# An antibody Fv against a DUF4288 protein from Solitalea

Our target is a DUF4288 domain-containing protein from Solitalea, or possibly one domain of it.

Target sequence: MEWFIAKLVYQIQSGEGNHQPQFDEQLRLIQAADFSAALSKAKEVGLDQQTTFLNVKKELVNWRFIDVVALDKIQSVSDKSEVYSQIVETDSATEYLDDLRIRARKVRRQLIQLEHYI

Starting antibody Fv: VH: QVQLQQSGAELVRAGSSVKMSCKASGYSSDDDLMNWVKQRPGQGLEWIGYIILGVDTKSYNEKFKGKTTLTVDRSSSTAYMQLRSLTSEDAAVYFCARGPIDGKSSKPGGLESWGQGTTLTVSS VL: DIQMTQTTSSLSASLGDRVTISCRASQDLTYWLNWYQQKPDGTVKLLIYYIERLLSGVPSRFSGSGSGTDYSLTISNLEHEDIATYFCQQNDFVRFTFGGGTKLEIK

Modelled complex:
């Protein structure tokens, strides 16, 4: 049995869909004998984890599975090991870097918040 | 297992309104969707809309918004569909069908339970 | 706005045959394609959801396949009770469109 990491993508629609499109990208560990079995299991997980519920506004919220968009075998789990990697090409380096800085600042805010509670 | 019982056949004059019913029995959830589907003679199936049995939340196919009104009586687990301003184009069999939601877990992505259909004839 | 096309409106086959019914969508459905059976008396039943999953109680001689815009329902070892019209159906966030149906008759 081998370990794989799978990226599953869901689209989220609330009510009639009169909102900006929303997507949830999830990374999941999959244990399987080989790549084919891992892909089949990842798809099964994606379909089985779909959910539909009513929000506080009594609107139907739908978490709709789109597909498995990445699947990689995990070679080893040790300190500093790479388990997932993606090369991204963008139309604007400036916009991409600005977004990354916002996300990095959010991580640092988590540290500051934890220090206030100690 | 859910069973759906629809009201009997209707013969109604053009220009009038008609209201038909679909009663759910067996194990059902207040979060379940009751869908309505139209089938004209010799033709395929056309989705009208849904209503959620436990609340007054509903959604319509745009084609039917001015034609139809969906309501529910929660105490009797009965859904209703009213058709107004009847024309010969409204003469059809109308089905109610439940799915694909239970509100708490994965469900089949389709309409699991169907009523027997209500035949509507429109006279001039 | 998704259109569903079943080009074959009527199909005849013999008992015991393997029959394939086709369905085409105007766009990729990913996994959201279902199949229904309508008996001659008008009774409608869900057979298959998510392209290939059989609803509980559906005979294993039914199977579904396909991807992208092209989908198929296969009935192996055709039986007399399989005389029906078969509809494919897409599900776009609980907004449904059905194919025109394929009527299956026994020779």
């Amino acid at each position: 049995m081998e370990w794989f990491i799978a990226k599953l993508v869901y689209q989220i629609q609330s009510g009639e869909g009169n909102h900006q499109p929303q997507f949830d990208e999830q990374l999941r560990l999959i244990q399987a004998a080989d790549f084919s079995a891992a892909l089949s299991k990842a798809k099964e997980v994606g379909l089985d984890q779909q959910t539909t519920f009513l929000n506080v506004k009594k609107e139907l919220v739908n978490w709709r599975f789109i597909d498995v968009v990445a699947l990689d075998k995990i070679q080893s789990v040790s300190d500093k090991s790479e388990v997932y990697s993606q090369i991204v090409e963008t139309d604007s380096a400036t916009e991409y870097l600005d977004d990354l800085r916002i996300r990095a600042r959010k991580v640092r805010r988590q540290l500051i918040q934890l220090e206030h509670y100690i | 297992q859910v069973q759906l019982q629809q009201s009997g056949a209707e013969l109604v004059r053009a220009g009038s309104s008609v209201k038909m019913s679909c009663k759910a029995s067996g194990y059902s959830s207040d979060d379940d969707l009751m869908n309505w589907v139209k089938q004209r003679p010799g033709q395929g199936l056309e989705w009208i809309g849904y209503i959620i049995l436990g609340v007054d939340t509903k959604s319509y196919n745009e084609k039917f918004k001015g034609k139809t009104t969906l309501t529910v009586d929660r105490s009797s687990s009965t859904a209703y569909m009213q058709l107004r301003s009847l024309t010969s184009e409204d003469a059809a069999v109308y089905f109610c069908a439940r799915g694909p939601i239970d509100g708490k877990s994965s469900k089949p992505g389709g309409l699991e339970s169907w009523g027997q259909g209500t035949t509507l004839t429109v006279s001039s | 706005d998704i259109q569903m096309t079943q080009t074959t409106s009527s199909l005849s086959a013999s008992l015991g045959d393997r029959v394939t019914i086709s369905c085409r969508a105007s766009q990729d459905l990913t996994y959201w394609l279902n199949w229904y059976q309508q008996k001659p008396d008008g009774t409608v039943k869900l057979l298959i959801y998510y392209i290939e999953r059989l609803l509980s109680g559906v005979p294993s001689r039914f199977s579904g396949s396909g991807s992208g815009t092209d989908y198929s329902l296969t009935i192996s070892n055709l039986e007399h009770e399989d005389i029906a019209t078969y509809f494919c159906q897409q599900n776009d966030f609980v907004r449904f469109t059905f194919g025109g149906g394929t009527k299956l008759e026994i020779k």

Numbering is sequential along each chain. Antibody residues are marked heavy or light, and unmarked residues belong to the target. The site spans a helical patch around L47 and D48, strands bearing Q11, Q13, T52, L54 and much of K58 to D67, and the loop residues E16 and Q50.

Every structure and binding effect here is computed, not measured. Each candidate is made from the best design so far, the incumbent, and compared with it.

## The light-chain loops and their heavy-chain neighbors

We begin with light Y50R and light D92S. The tyrosine rests on L47 and hydrogen-bonds to Q50, while the aspartate forms a salt bridge with R64. The modelled interface deteriorates sharply. No reliable pose emerges, perhaps because a hydrophobic contact and a charge pair disappear together.

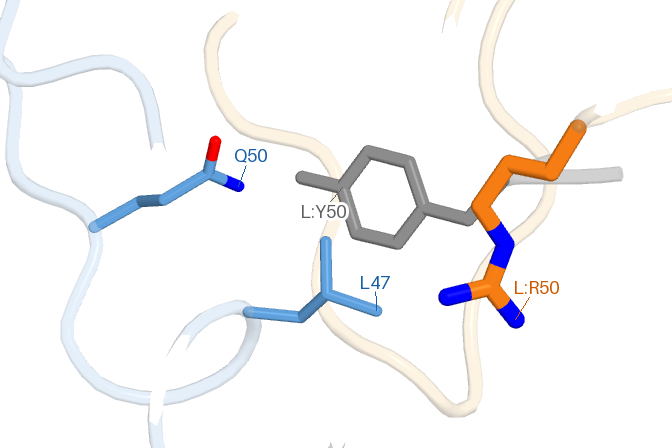
Light Y50R beside L47 and Q50, with the old side chain gray, the new one orange and target residues blue. Dashes in these pictures mark polar contacts in a single prediction; the text goes by what most predictions agree on, which may be fewer bonds.

Next come heavy V55A, light T30F and light V94Y. The old residues only graze the target: heavy V55 at L54 and K58, light T30 at F65 and I66, and light V94 at L60 and N62. This candidate ranks better and becomes the incumbent. Light F30 packs on I66, as light Y31 now does, and light Y94 lies against T52 and L60, hydrogen-bonding to T52. Heavy I101 replaces heavy L33 on L60. The aromatics plausibly fill vacant space, though no mutation can be credited alone.

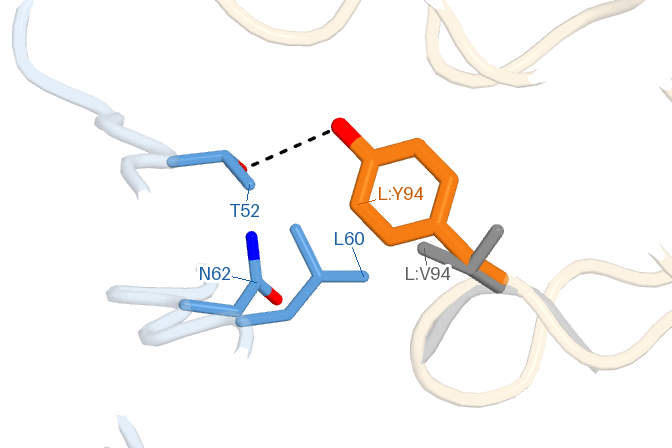
Light V94Y with T52, L60 and N62.

Heavy S106H changes a CDR-H3 serine that now just brushes L47 and D48. The ranking is essentially unchanged. Histidine packs against D48 and hydrogen-bonds to it, but that may merely replace bonds to water.

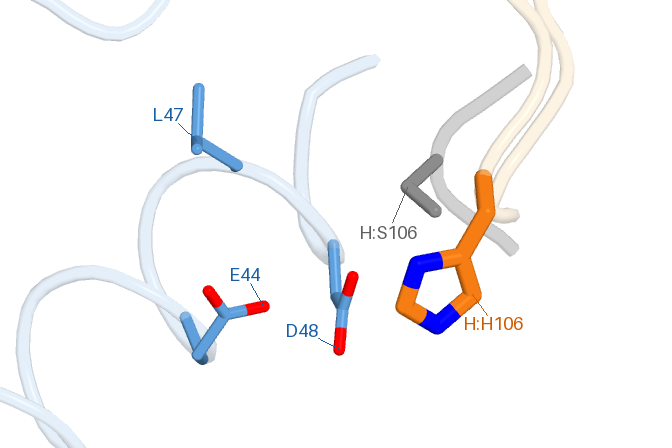
Heavy S106H near E44, L47 and D48.

In CDR-L3, consider light N91A with light F93Y. The asparagine's backbone hydrogen-bonds to R64, and the phenylalanine lies across Q11, Q13, N62 and R64. The pair is computed to be unfavorable. Tyrosine keeps those contacts and adds a hydrogen bond to Q11, but light L29 takes over the backbone bond to R64, and light Y31 leaves I66. The loops may have shifted at some cost.

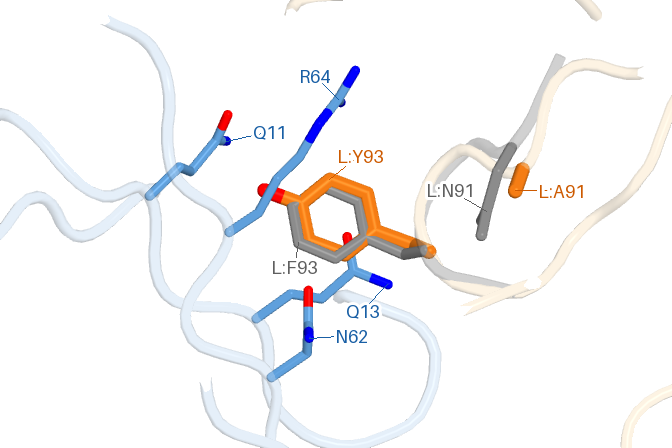
Light F93Y and light N91A with Q11, Q13, N62 and R64.

Light R53L replaces an arginine that touches L47 and forms salt bridges with E44 and D48. Predicted affinity stays about level. Leucine makes no lasting contact, so those bridges apparently contribute little, as is common for charges exposed to water.

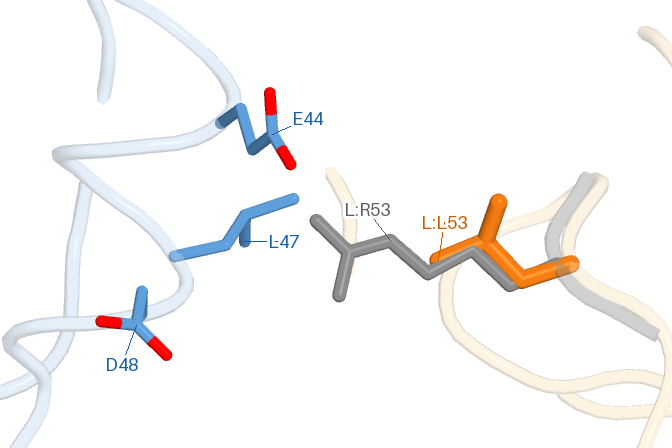
Light R53L beside E44, L47 and D48.

Now take light F30W and light F93S, changing the ring on I66 and the ring over Q11, Q13, N62 and R64. The result is predicted to destabilize the complex. Tryptophan still reaches I66, although light Y31 no longer does. Serine offers only a hydrogen bond to Q13, and neither this nor a new backbone bond between heavy G103 and T52 seems to repay the lost packing.

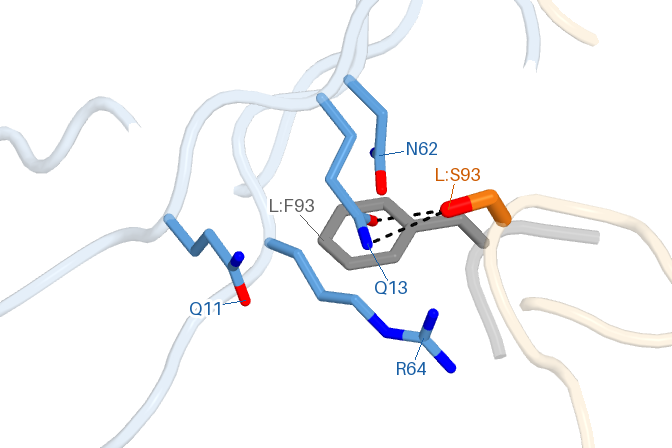
Light F93S with Q11, Q13, N62 and R64.

Light F30M and light F93D alter the same rings, joined by heavy T57Y, where threonine hydrogen-bonds to the K58 backbone. This candidate ranks far worse. With no dependable pose, we can only suspect the loss of aromatic packing or crowding by the tyrosine.

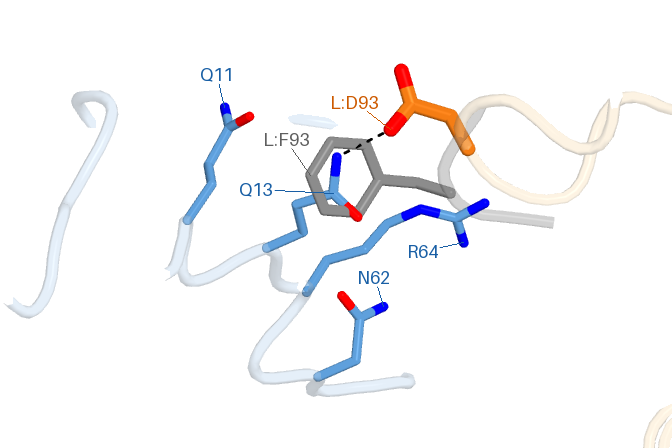
Light F93D with Q11, Q13, N62 and R64.

Light R53Y returns to the arginine beside E44, L47 and D48. The change is computed to be roughly neutral. Tyrosine keeps the L47 contact without the salt bridges, again suggesting that the charge is dispensable.

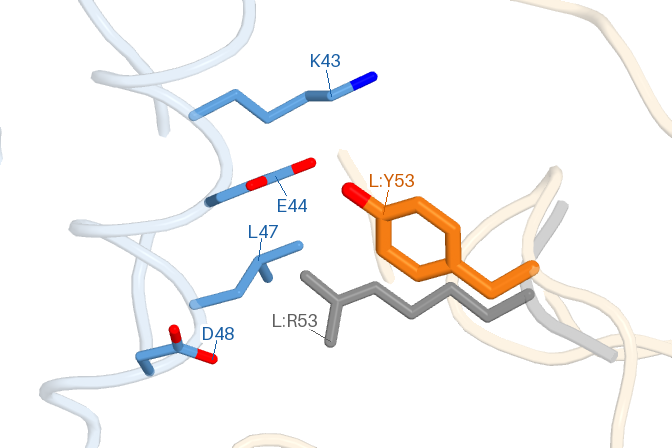
Light R53Y near K43, E44, L47 and D48.

## The E16 loop and the strand face

Heavy P108S changes a proline with no stable target contact, while light R95K changes an arginine paired with E16. The modelled interface improves, and both mutations are carried forward. Lysine preserves the salt bridge, serine stays off the target, and heavy D31 and heavy L33 settle onto L54 and L60. Removing proline might relax CDR-H3, or lysine might fit more easily; we cannot separate the two.

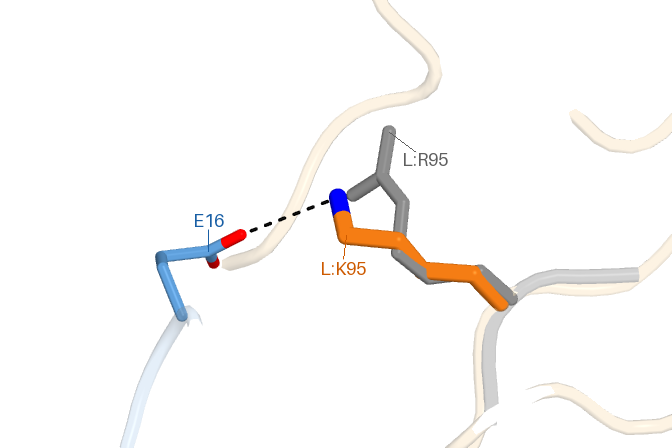
Light R95K beside E16.

Heavy S105Q, at a position without a steady contact, comes with light F30M over I66 and light F93H over Q11, Q13, N62 and R64. Together they are expected to reduce affinity. Glutamine stays clear and methionine still covers I66. Histidine packs on Q13 and R64 and hydrogen-bonds to N62, but loses Q11. Giving up the phenyl rings may cost more than that bond returns.

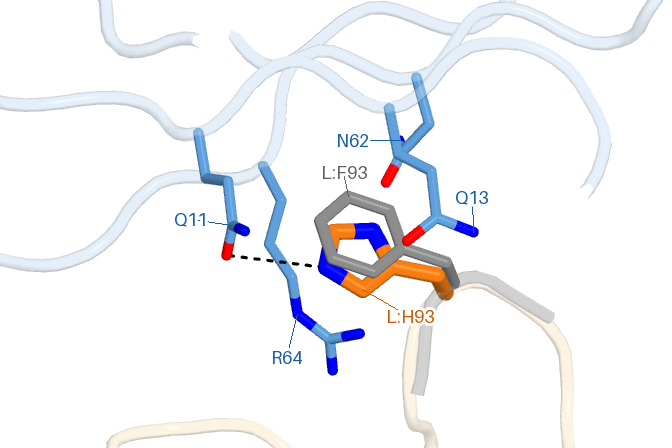
Light F93H with Q11, Q13, N62 and R64.

We turn to heavy I52V, heavy S105H and light W32L. The isoleucine touches L54 and the serine is free; the tryptophan packs on Q50 and R64 and hydrogen-bonds to the F65 backbone. The candidate ranks about even. Valine retains L54, histidine finds no partner, and leucine keeps only R64. Heavy D31 leaves L54, and light N91 loses its bond to R64. The large indole appears to be optional.

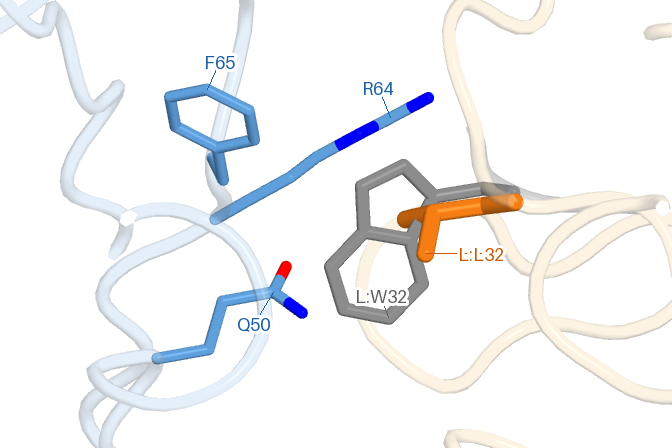
Light W32L with Q50, R64 and F65.

Heavy A55V, light Y94V and light K95Y change the alanine now against K58, the tyrosine on T52 and L60, and the lysine paired with E16. The combination is computed to be strongly unfavorable. Heavy V55 moves to L54, light V94 touches E16, and light Y95 has no steady contact. E16 loses both its salt bridge and its hydrogen bond from heavy S59, while heavy I101 leaves T52. New hydrogen bonds form elsewhere, but probably cannot replace these anchors.

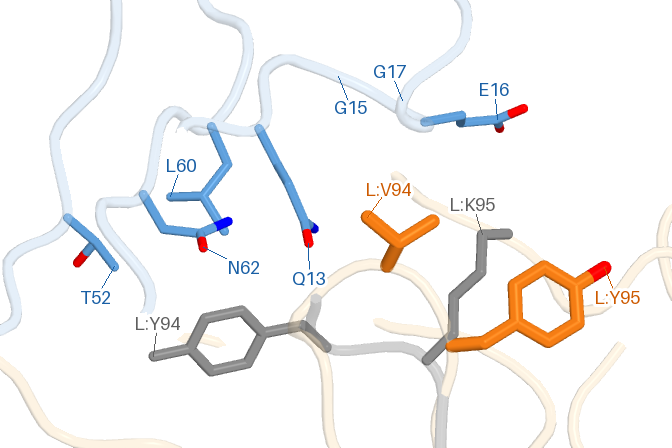
Light Y94V and light K95Y with Q13, G15, E16, G17, T52, L60 and N62.

## CDR-H3 and the surface around Q50

Heavy D102N removes the charge from a residue that scarcely reaches T52. The modelled interface holds about steady. Asparagine packs on T51, while heavy D31 and heavy L33 slip off L54 and L60, possibly an even trade.

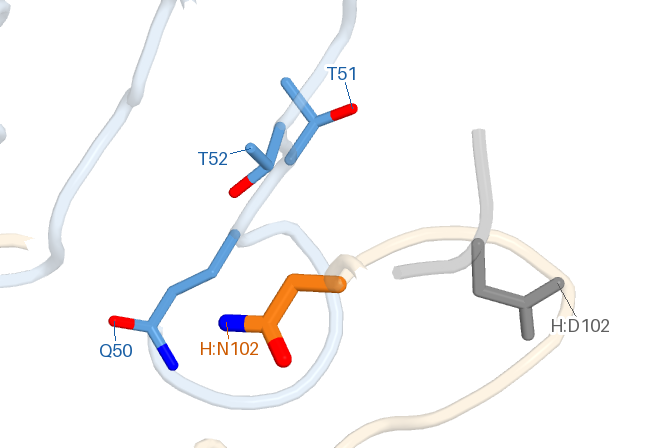
Heavy D102N near Q50, T51 and T52, with the old binder overlaid on the new pose.

Heavy K104G removes a side chain that has no persistent target contact. Little change in affinity is predicted. Glycine makes no contact either, consistent with a position outside the interface.

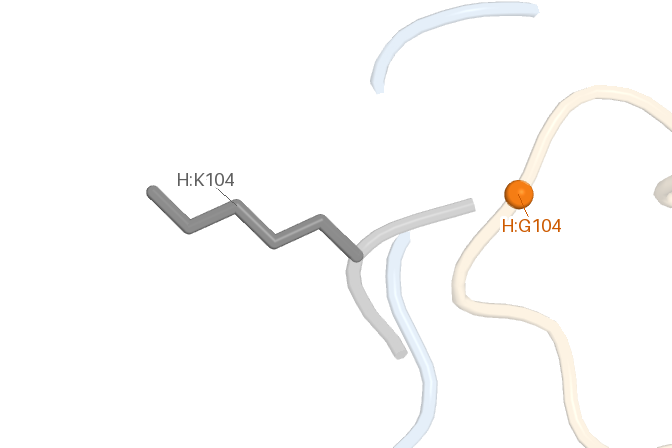
Heavy K104G, with the old binder overlaid on the new pose and no target residue near enough to draw.

Heavy G103N changes another free position, alongside light Y50W at the tyrosine contacting L47 and Q50. The ranking hardly moves. Asparagine stays unengaged, and tryptophan keeps L47 but drops the Q50 hydrogen bond. Heavy I101 gains L54 and light Y94 gains N62. Either these compensate, or covering L47 matters more than the bond.

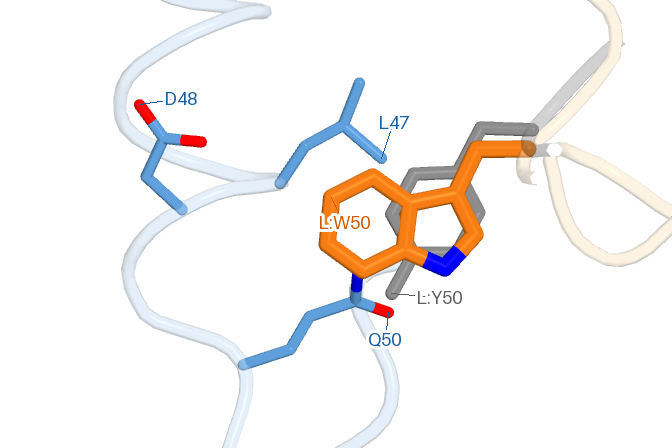
Light Y50W beside L47, D48 and Q50.

Light W32Q revisits the tryptophan that meets Q50, R64 and the F65 backbone. This mutation is predicted to stabilize the complex, and we have a new incumbent. Glutamine hydrogen-bonds to Q50 and still packs on R64, while light Y94 extends to N62. A slimmer amide probably suits these polar neighbors better than an indole. Light N91 loses its backbone bond to R64, so that bond seems inessential.

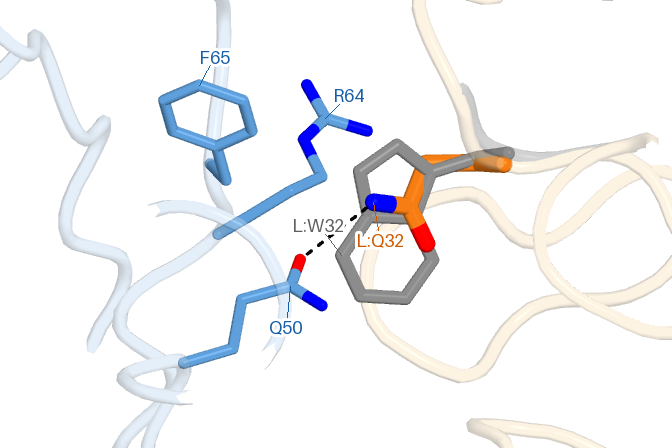
Light W32Q with Q50, R64 and F65.

Consider light Y31K, light Q32T and light F93Y. The tyrosine spans L47, F65, I66 and D67, hydrogen-bonding to D67; the glutamine engages Q50 and R64; the phenylalanine covers Q11, Q13, N62 and R64. This set is expected to reduce affinity greatly. Lysine retains only L47 and threonine only R64, while light Y93 keeps its packing and bonds to Q11. The stripped CDR-L1 contacts are the likeliest cause, though untested alone.

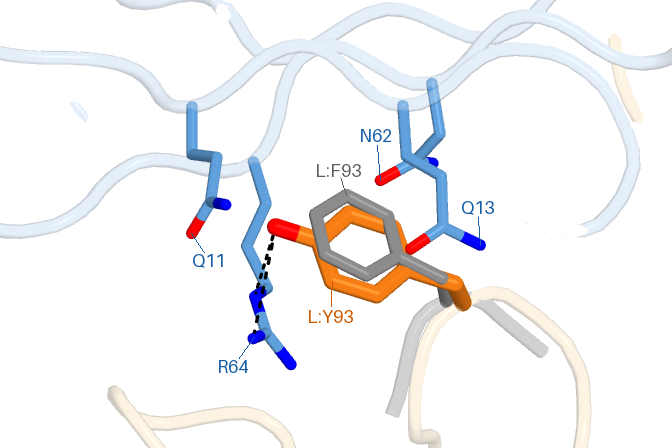
Light F93Y with Q11, Q13, N62 and R64.

## The whole interface

The best design overall carries heavy V55A and P108S with light T30F, W32Q, V94Y and R95K. It ranks far better than the start, and its interface is modelled with confidence.

Final sequence: VH: QVQLQQSGAELVRAGSSVKMSCKASGYSSDDDLMNWVKQRPGQGLEWIGYIILGADTKSYNEKFKGKTTLTVDRSSSTAYMQLRSLTSEDAAVYFCARGPIDGKSSKSGGLESWGQGTTLTVSS VL: DIQMTQTTSSLSASLGDRVTISCRASQDLFYQLNWYQQKPDGTVKLLIYYIERLLSGVPSRFSGSGSGTDYSLTISNLEHEDIATYFCQQNDFYKFTFGGGTKLEIK

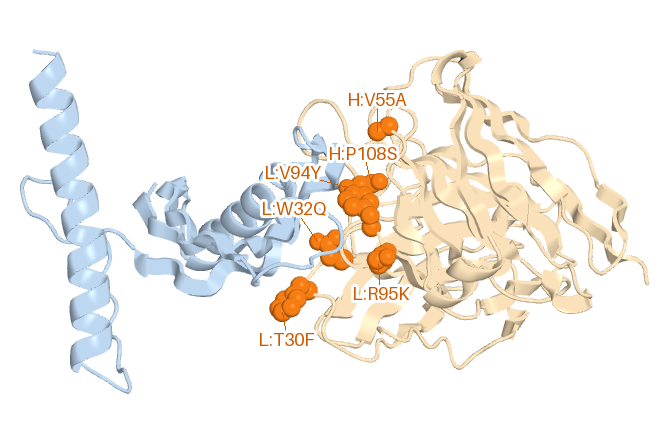
The final complex, with the target pale blue, the binder pale orange and side chains that differ from the start as orange spheres.

So what does this target want? The predictions favor aromatic coverage from the light chain: light F30 on I66, light Y31 across L47 and F65 to D67, light Y50 or a tryptophan on L47, light F93 over the strands, and light Y94 on T52, L60 and N62. Among these rings, they favor matched polar partners: glutamine at light 32 for Q50, aspartate at light 92 for R64, and lysine at light 95, with heavy S59, for E16. Apart from light Q32, the evidence comes from combined mutations.

The heavy chain supports this with aliphatic packing from heavy L33, I52, A55 and I101, and a hydrogen bond from heavy T57. Light 53 and heavy 102, 104 and 106 tolerate the changes tried without predicted gain. The predictions argue against trading the central rings for small or charged residues, leaving E16 unpaired, or giving up broad packing for an extra hydrogen bond.